# Fitting a minibinder to a RES domain protein

A valine on one of the target's helices sits at the heart of this site, with two phenylalanines and a leucine from the starting binder gathered around it. The target is a RES domain-containing protein from unclassified Acidobacteriota, and the binder is a three-helix minibinder of 66 residues.

Target sequence: MGHRPGCATSGCRADSHPIWRLQLVLVWRLSAKQYWKFDGAGAKAVGGRWNSPGYAVVYTSASASLATLEFLAHVTRMRRVRDLVLTSAELPDDMRIERIGFSDLPAGWREFPSPEYLQKIGDEWITRRASAVLAVPSAVIPQENNYLLNPNHPDFKRVRPNRPVPFPLDPRLT

Starting binder: QTSRRVKQEIQELFQGFLNGLLSYEEVKKGYEEIKKNNPVDEKDVKHYDKALEIFKADEEKEKKEQ

In silico complex, binder last:
């Protein structure tokens, strides 16, 4: 059980590059440049499919492509596309993620208008604060998930947003 | 009493501002049109008016930074 000067330093534990340190979950958000921050202020101000107004939540998607499709679902009201940014965020792979499955959802959950019950699900999850992340099926691509993030949860500080990147939409998409 | 449809129409309109698709003036005009044609509870009007104040301030701040 000898101590060794070189091994007694912090380097023996933390500085190697094992494959497990690269296992991060990425989530993606497409937004206007001024609203890239992961503070949930937009959803708090206007509500969303999964939250009533007054509840801060960050909406993200499982992929950049899904985030783009979610954004495009609103384009029919577009006058012009302005300064869009794509922002990824890293979730540690040991972060608790609660999940909503199809069996938890009412009939018509994909419709417009969506059932108010979806907002009840999200509001209760926010209030319970049992997890910082809730995986929900996308109404656009139900086989894939969007990820709701609770900025008021203690574990939210473990979410690491990366620098936003300018993301002009391909003109064939508009 | 504000219907679910009307609430979600206003939500989508306001999302247009947050997505960079609509200016404050466009959102304000659309909101006034929705209220003109549909009943909206006073509680909901107070909430929407607060959100519009935020949008106006945010747009003014963005213009200064440009």
């Amino acid at each position: 059980m000898g101590h060794r000067p070189g091994c007694a330093t912090s380097g023996c534990r933390a500085d190697s590059h094992p494959i497990w340190r690269l296992q991060l979950v990425l989530v993606w958000r497409l937004s206007a440049k001024q609203y890239w921050k992961f503070d949930g202020a937009g959803a708090k101000a206007v509500g969303g499919r999964w939250n009533s107004p007054g509840y801060a939540v960050v909406y993200t998607s499982a992929s950049a492509s899904l985030a783009t499709l979610e954004f495009l679902a609103h384009v029919t009201r577009m006058r012009r596309v302005r300064d869009l940014v794509l922002t990824s965020a890293e979730l540690p792979d040991d972060m608790r993620i609660e999940r909503i499955g199809f069996s938890d959802l009412p009939a018509g959950w994909r419709e417009f208008p969506s059932p108010e019950y979806l907002q009840k699900i999200g509001d209760e999850w926010i209030t319970r604060r049992a997890s910082a992340v809730l995986a929900v099926p996308s109404a656009v691509i139900p086989q894939e998930n969007n990820y709701l993030l609770n900025p008021n949860h203690p574990d939210f500080k473990r979410v690491r947003p990366n620098r936003p990147v300018p993301f002009p939409l391909d003109p064939r998409l508009t | 009493q504000t219907s679910r449809r009307v609430k979600q129409e206003i939500q989508e309109l306001f999302q247009g501002f947050l997505n960079g698709l609509l200016s404050y003036e466009e959102v304000k005009k659309g909101y006034e049109e929705i209220k003109k044609n549909n009943p909206v509870d006073e509680k909901d009007v107070k909430h929407y008016d607060k959100a519009l104040e935020i949008f106006k301030a945010d747009e003014e701040k963005e213009k200064k930074e440009q």

Every structure and outcome here is computed, and none has been confirmed by experiment. Each trial alters the working design, the best binder so far, and its substitutions are kept only if the prediction improves.

## 1. Q15W

Binder Q15, on the first helix, only grazes target V46 and H74. With Q15W in place, the binder is predicted to bind more tightly, and the substitution is kept. The tryptophan lies against target G42, A43 and V46 and hydrogen bonds to the G47 backbone. Its broad ring probably covers a surface that these small residues leave open.

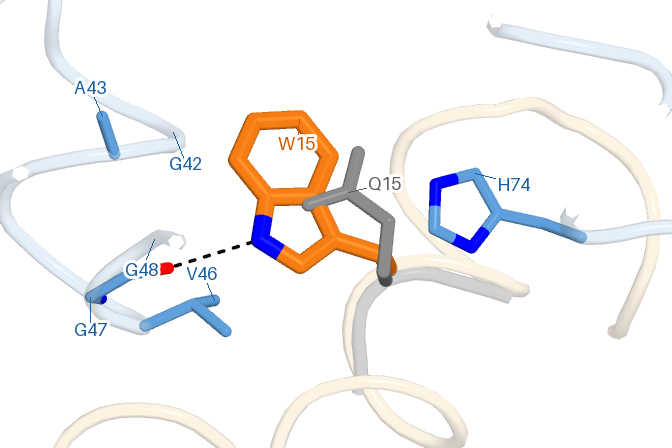
Q15W near target G42, A43, V46 and G47, with the old side chain gray, the new one orange and target residues blue. Here and below, any dashes link polar atoms that lie close in one sampled model; the text follows the consensus of the predictions, so the two can differ.

## 2. H47D

Binder H47, on the third helix, rests on target P53 and hydrogen bonds to the A45 backbone. Once H47D is in the sequence, predicted affinity is lower. Aspartate makes no lasting contact, so the lost hydrogen bond or the added charge may be responsible.

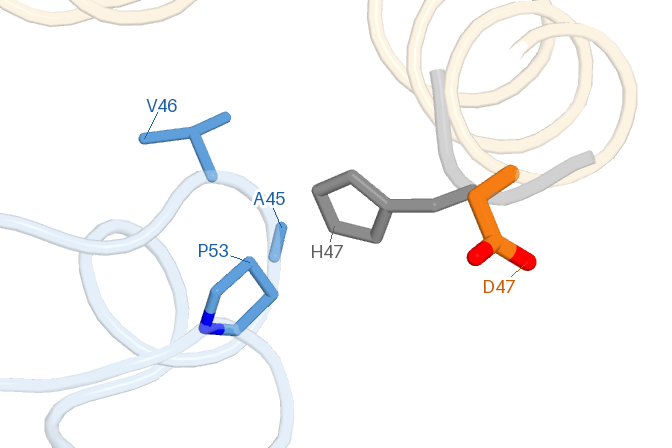
H47D beside target A45, V46 and P53.

## 3. Q8H and E62L

Binder Q8 lies against target F112 and P113 and bonds to the S114 backbone, while binder E62 hydrogen bonds to target Q34. Judged against the working design, the pair weakens predicted binding. Histidine keeps the packing without the bond, and leucine hardly reaches Q34. Either loss could matter.

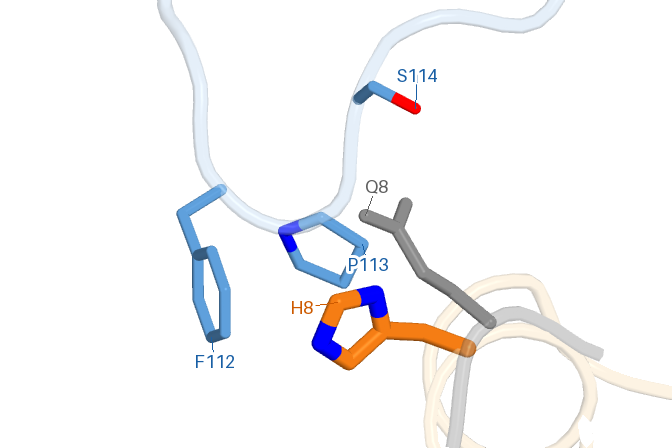
Q8H beside target F112, P113 and S114.

## 4. Q8F and D58V

Binder Q8 changes again, now with D58, which touches and hydrogen bonds to target Y35. This variant is predicted to bind far more loosely. Both new side chains preserve the packing but lose the hydrogen bonds, suggesting that nonpolar contact is a poor replacement at one or both sites.

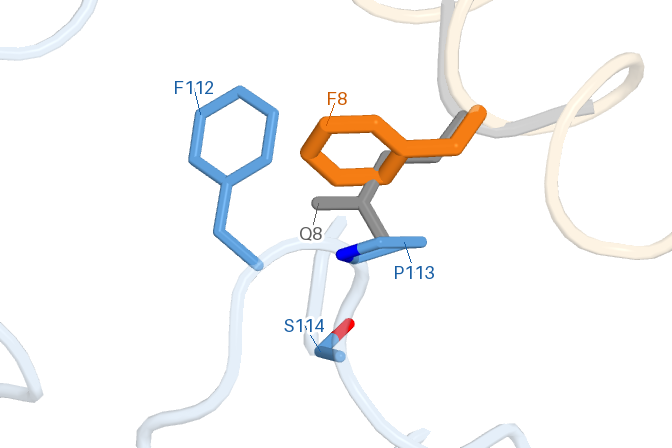
Q8F beside target F112, P113 and S114.

## 5. F14Y, L18E and L21Q

Binder F14 touches target V46, binder L18 meets target Y35, G42 and V46, and binder L21 covers target F71, V75 and M78. With all three substitutions, expected affinity falls. Tyrosine still reaches V46, but glutamate leaves G42 and V46, and glutamine retains only F71. A charge in the nonpolar patch is a plausible cause, though it is not isolated.

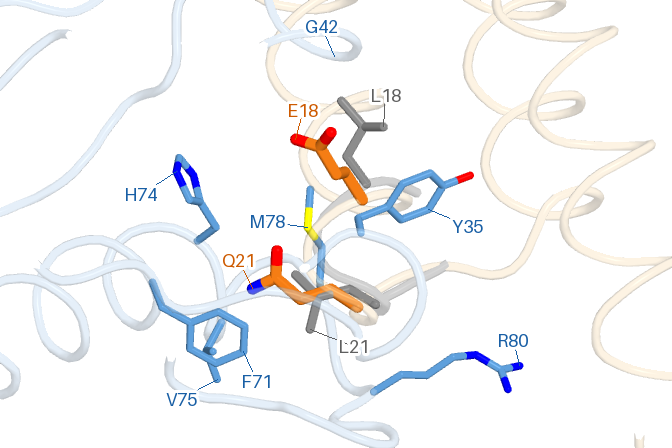
L18E and L21Q among target Y35, G42, F71, V75 and M78.

## 6. L21N and G30A

Binder L21 reaches target F71, V75 and M78 from a loop, while binder G30, on the second helix, has no stable contact. Compared with the working design, the pair improves modelled binding, and both are kept. Asparagine touches only F71 and alanine stays clear of the target, so the contacts do not explain the gain. Alanine may steady the helix, or asparagine may suit the turn.

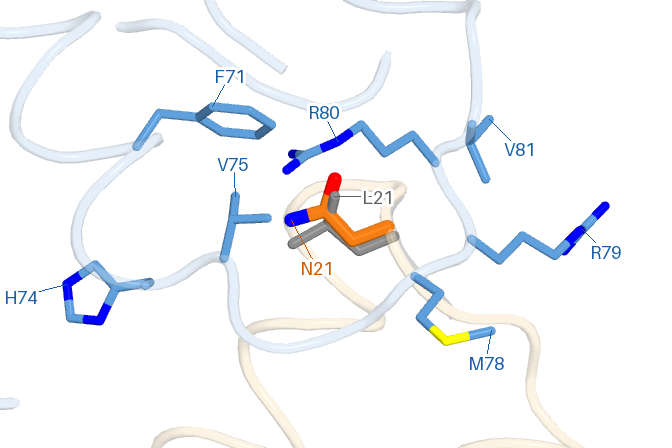
L21N near target F71, V75 and M78.

## 7. H47N

In the current working design, binder H47 simply rests on target P53. The H47N variant is predicted to bind about as before. Asparagine gives up that contact, which suggests that the P53 packing alone is worth little.

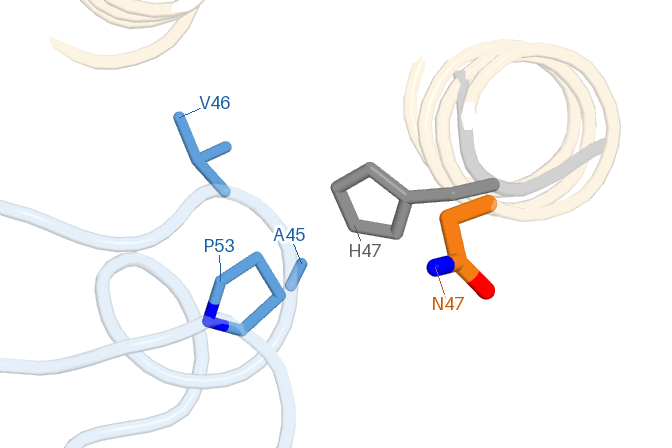
H47N beside target A45, V46 and P53.

## 8. L18A, I54V and E62S

Binder L18 sits against target Y35, G42 and V46, binder I54 brushes target A45, and binder E62 bonds to target Q34. Once all three are replaced, computed affinity is much lower. The shorter side chains make faint contact at most. Removing the leucine's packing seems the likeliest cost, but the other substitutions may contribute.

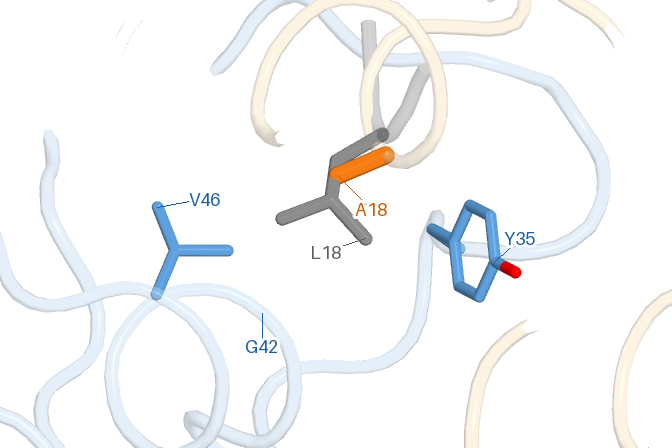
L18A beside target Y35, G42 and V46.

## 9. W15L, G20Y and L22W

Binder W15 covers target G42 and A43 and bonds to G47. In the binder's loop, G20 shares a backbone hydrogen bond with target V81, and L22 skims the surface. Against the working design, this set diminishes predicted binding.

Leucine moves to target H74, both new rings meet target M78, and the binder shifts position. The added loop contacts apparently cannot offset the disruption.

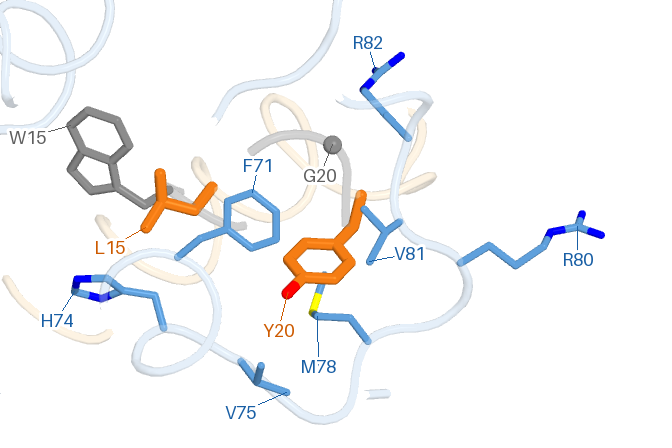
G20Y and W15L near target F71, H74, M78 and V81.

## 10. A57I

Binder A57, on the third helix, has no persistent target contact. With A57I, the binder is expected to hold about as tightly. Isoleucine also finds no partner, which probably explains the indifference.

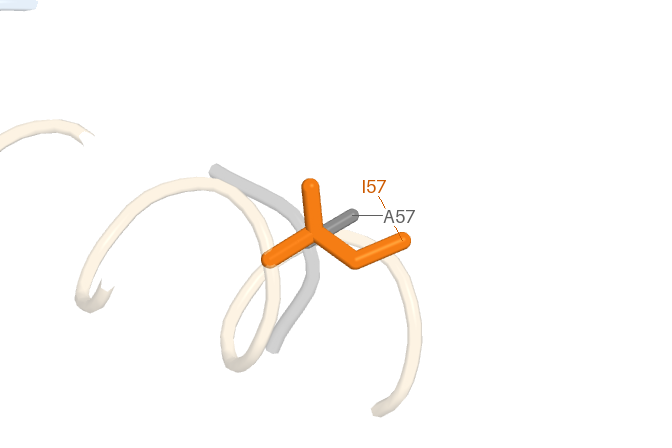
A57I, with no target residue close enough to draw.

## 11. R4Q and R5A

Binder R4 touches target P113 and E116 and bonds to S114. Its neighbor R5 lies on target F112 and P113 and bonds to the F112 backbone. With both replaced, predicted affinity is essentially unchanged. Alanine loses most contact, but glutamine retains E116 and the S114 backbone bond, which may be enough.

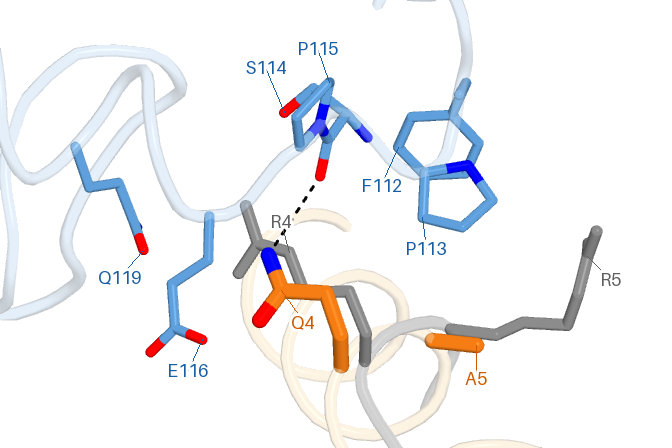
R4Q and R5A beside target F112, P113, S114 and E116.

## 12. Q8T, L18V and E26L

Binder Q8 bonds to target S114, binder L18 spans target Y35, G42 and V46, and binder E26 forms a salt bridge with target R79. Relative to the working design, the trio sharply reduces modelled binding. Threonine loses the S114 bonds, valine falls short of V46, and the salt bridge disappears. The cost may be spread across all three sites.

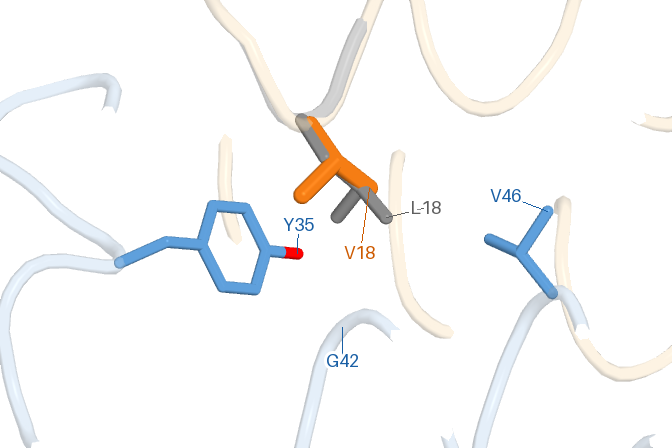
L18V beside target Y35, G42 and V46.

## 13. F14V, A30V and A51L

Binder F14 touches target V46, binder A30 has no regular partner, and binder A51 grazes target A45. The variant is predicted to bind much as before. Valine at 14 still meets V46, and leucine settles against A45. These positions may tolerate different sizes, or gains and losses may cancel.

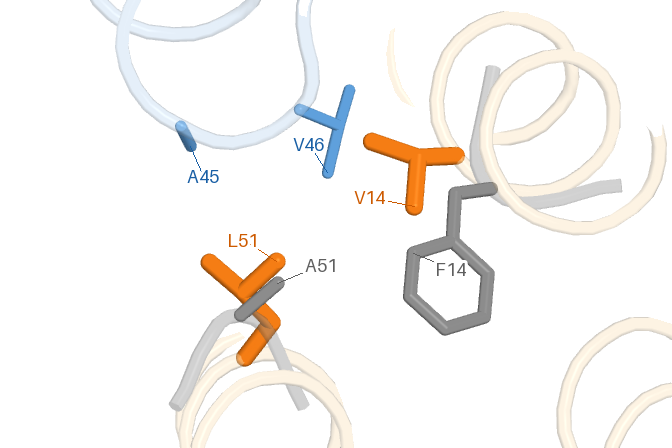
F14V and A51L beside target A45 and V46.

## 14. I54L

Binder I54 makes only glancing contact with target A45. Once I54L is in the sequence, expected affinity stays about level. Leucine is just as peripheral, as seems reasonable for a swap between similar side chains.

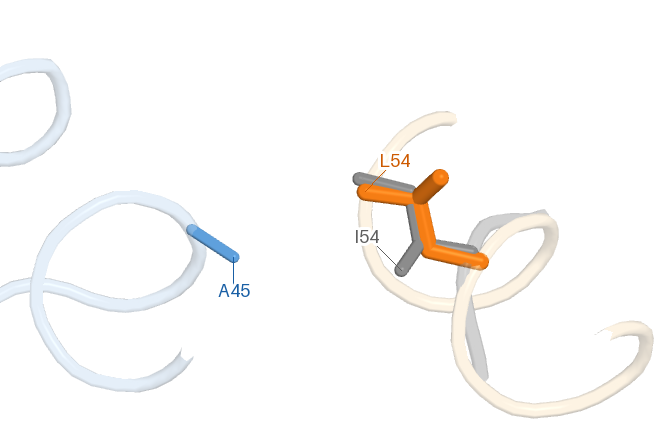
I54L beside target A45.

## 15. Q11E

Binder Q11 runs along target V46, G47 and G48, bonding to the G48 backbone. Judged against the working design, Q11E makes little difference to predicted binding. Glutamate keeps V46 and bonds to target Q119 instead, perhaps an even trade.

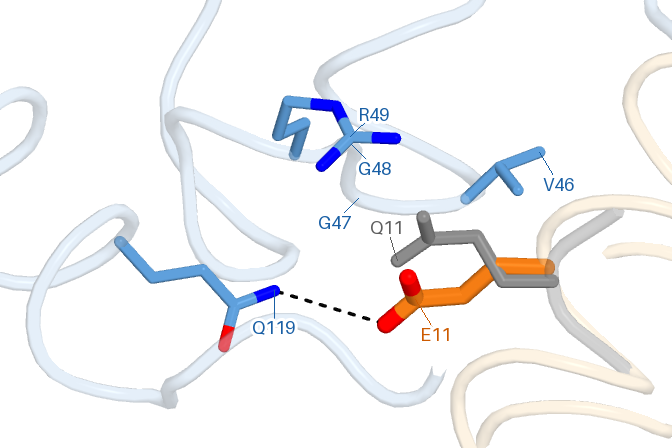
Q11E near target V46, G47, G48 and Q119.

## 16. Q8N, L13V and H47N

Binder Q8 engages target F112, P113 and S114, binder L13 brushes target R77, and binder H47 rests on target P53. Carrying these substitutions, the binder is predicted to bind more loosely. Among the new side chains, only N8 touches the target, at P113. H47N was neutral alone, so suspicion falls on the shortened amide at 8, although L13V is not excluded.

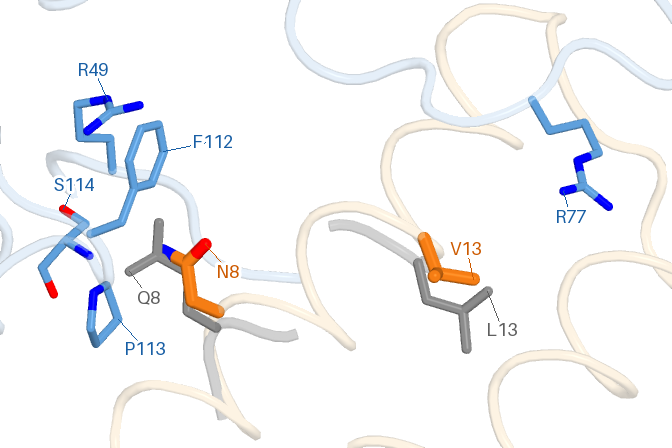
Q8N and L13V near target R77, F112, P113 and S114.

## 17. L13E, F17H and G20V

Binder L13 lies near target R77, binder F17 leans on target Y35, and binder G20 bonds to the backbone of target V81. With these three changed, computed affinity drops steeply. The binder can no longer be placed reliably, so there are no trustworthy contacts to explain why.

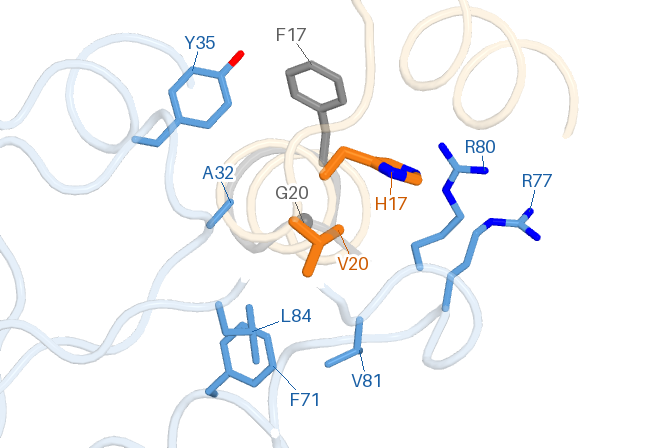
G20V and F17H with target A32, Y35, F71 and V81.

## 18. G20A, V40I and A51T

Binder G20 has its backbone bond to target V81, binder V40 sits in a loop off the interface, and binder A51 grazes target A45. Against the working design, the set improves predicted binding, and all three are kept.

Threonine hydrogen bonds to the A45 backbone, alanine makes only light contacts, and isoleucine makes none. Binder E12 also regains a bond to target H74, though that happens in losing variants too. The threonine bond is an appealing explanation, but no trial isolates it.

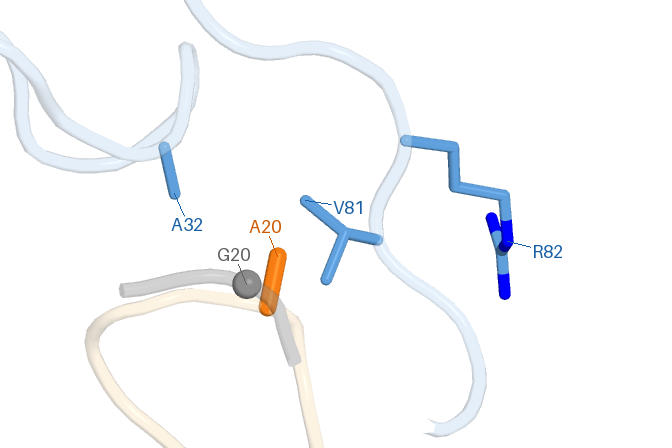
G20A beside target A32, V81 and R82.

## 19. R5A, L13K and H47N

Binder R5 lies on target F112 and P113, while binder L13 has no firm contact. Binder H47 touches target P53 and again bonds to the A45 backbone. This variant is expected to bind less tightly. Alanine keeps only P113, and neither lysine nor asparagine engages the target. H47 may matter more when it makes its hydrogen bond, but the three effects cannot be separated.

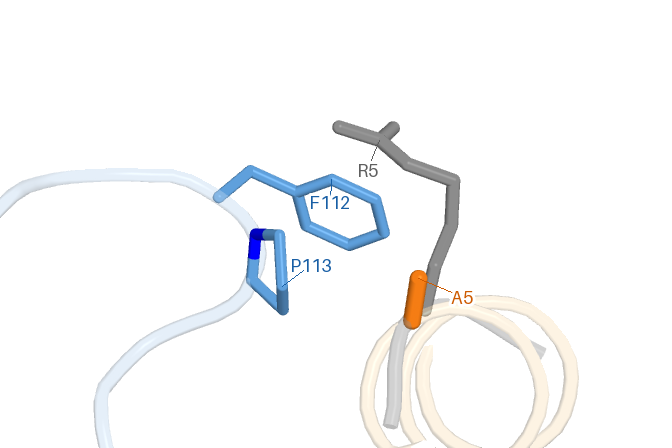
R5A beside target F112 and P113.

## What this target wants

The best design comes from trial 18 and carries Q15W, G20A, L21N, G30A, V40I and A51T. It is predicted to bind far better than the start, with a confidently modelled interface.

Final binder: QTSRRVKQEIQELFWGFLNANLSYEEVKKAYEEIKKNNPIDEKDVKHYDKTLEIFKADEEKEKKEQ

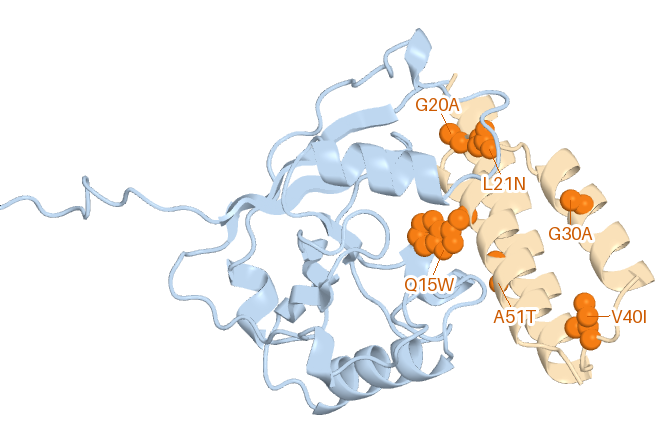
The final complex, with the target pale blue, the binder pale orange and side chains that differ from the start as orange spheres.

The predictions favor a nonpolar cover over target Y35, G42, A43 and V46. Binder W15, the only substitution to improve the prediction alone, works here alongside F14, F17, L18 and F55. Every variant replacing L18 fares worse, though each includes other changes.

Around that cover, they favor hydrogen bonding side chains: glutamine at binder position 8 for target S114, histidine at 47 and threonine at 51 for the backbone of target A45, and probably aspartate at 58 for target Y35. The binder's loop does best with a small alanine at 20 and asparagine at 21, which in the final model bonds to the backbones of target R77 and R79.

On the binder, the predictions argue against aspartate at 47 and, more tentatively because the substitutions come in groups, against shrinking W15, shortening or charging L18, replacing Q8, or putting a bulky side chain at 20.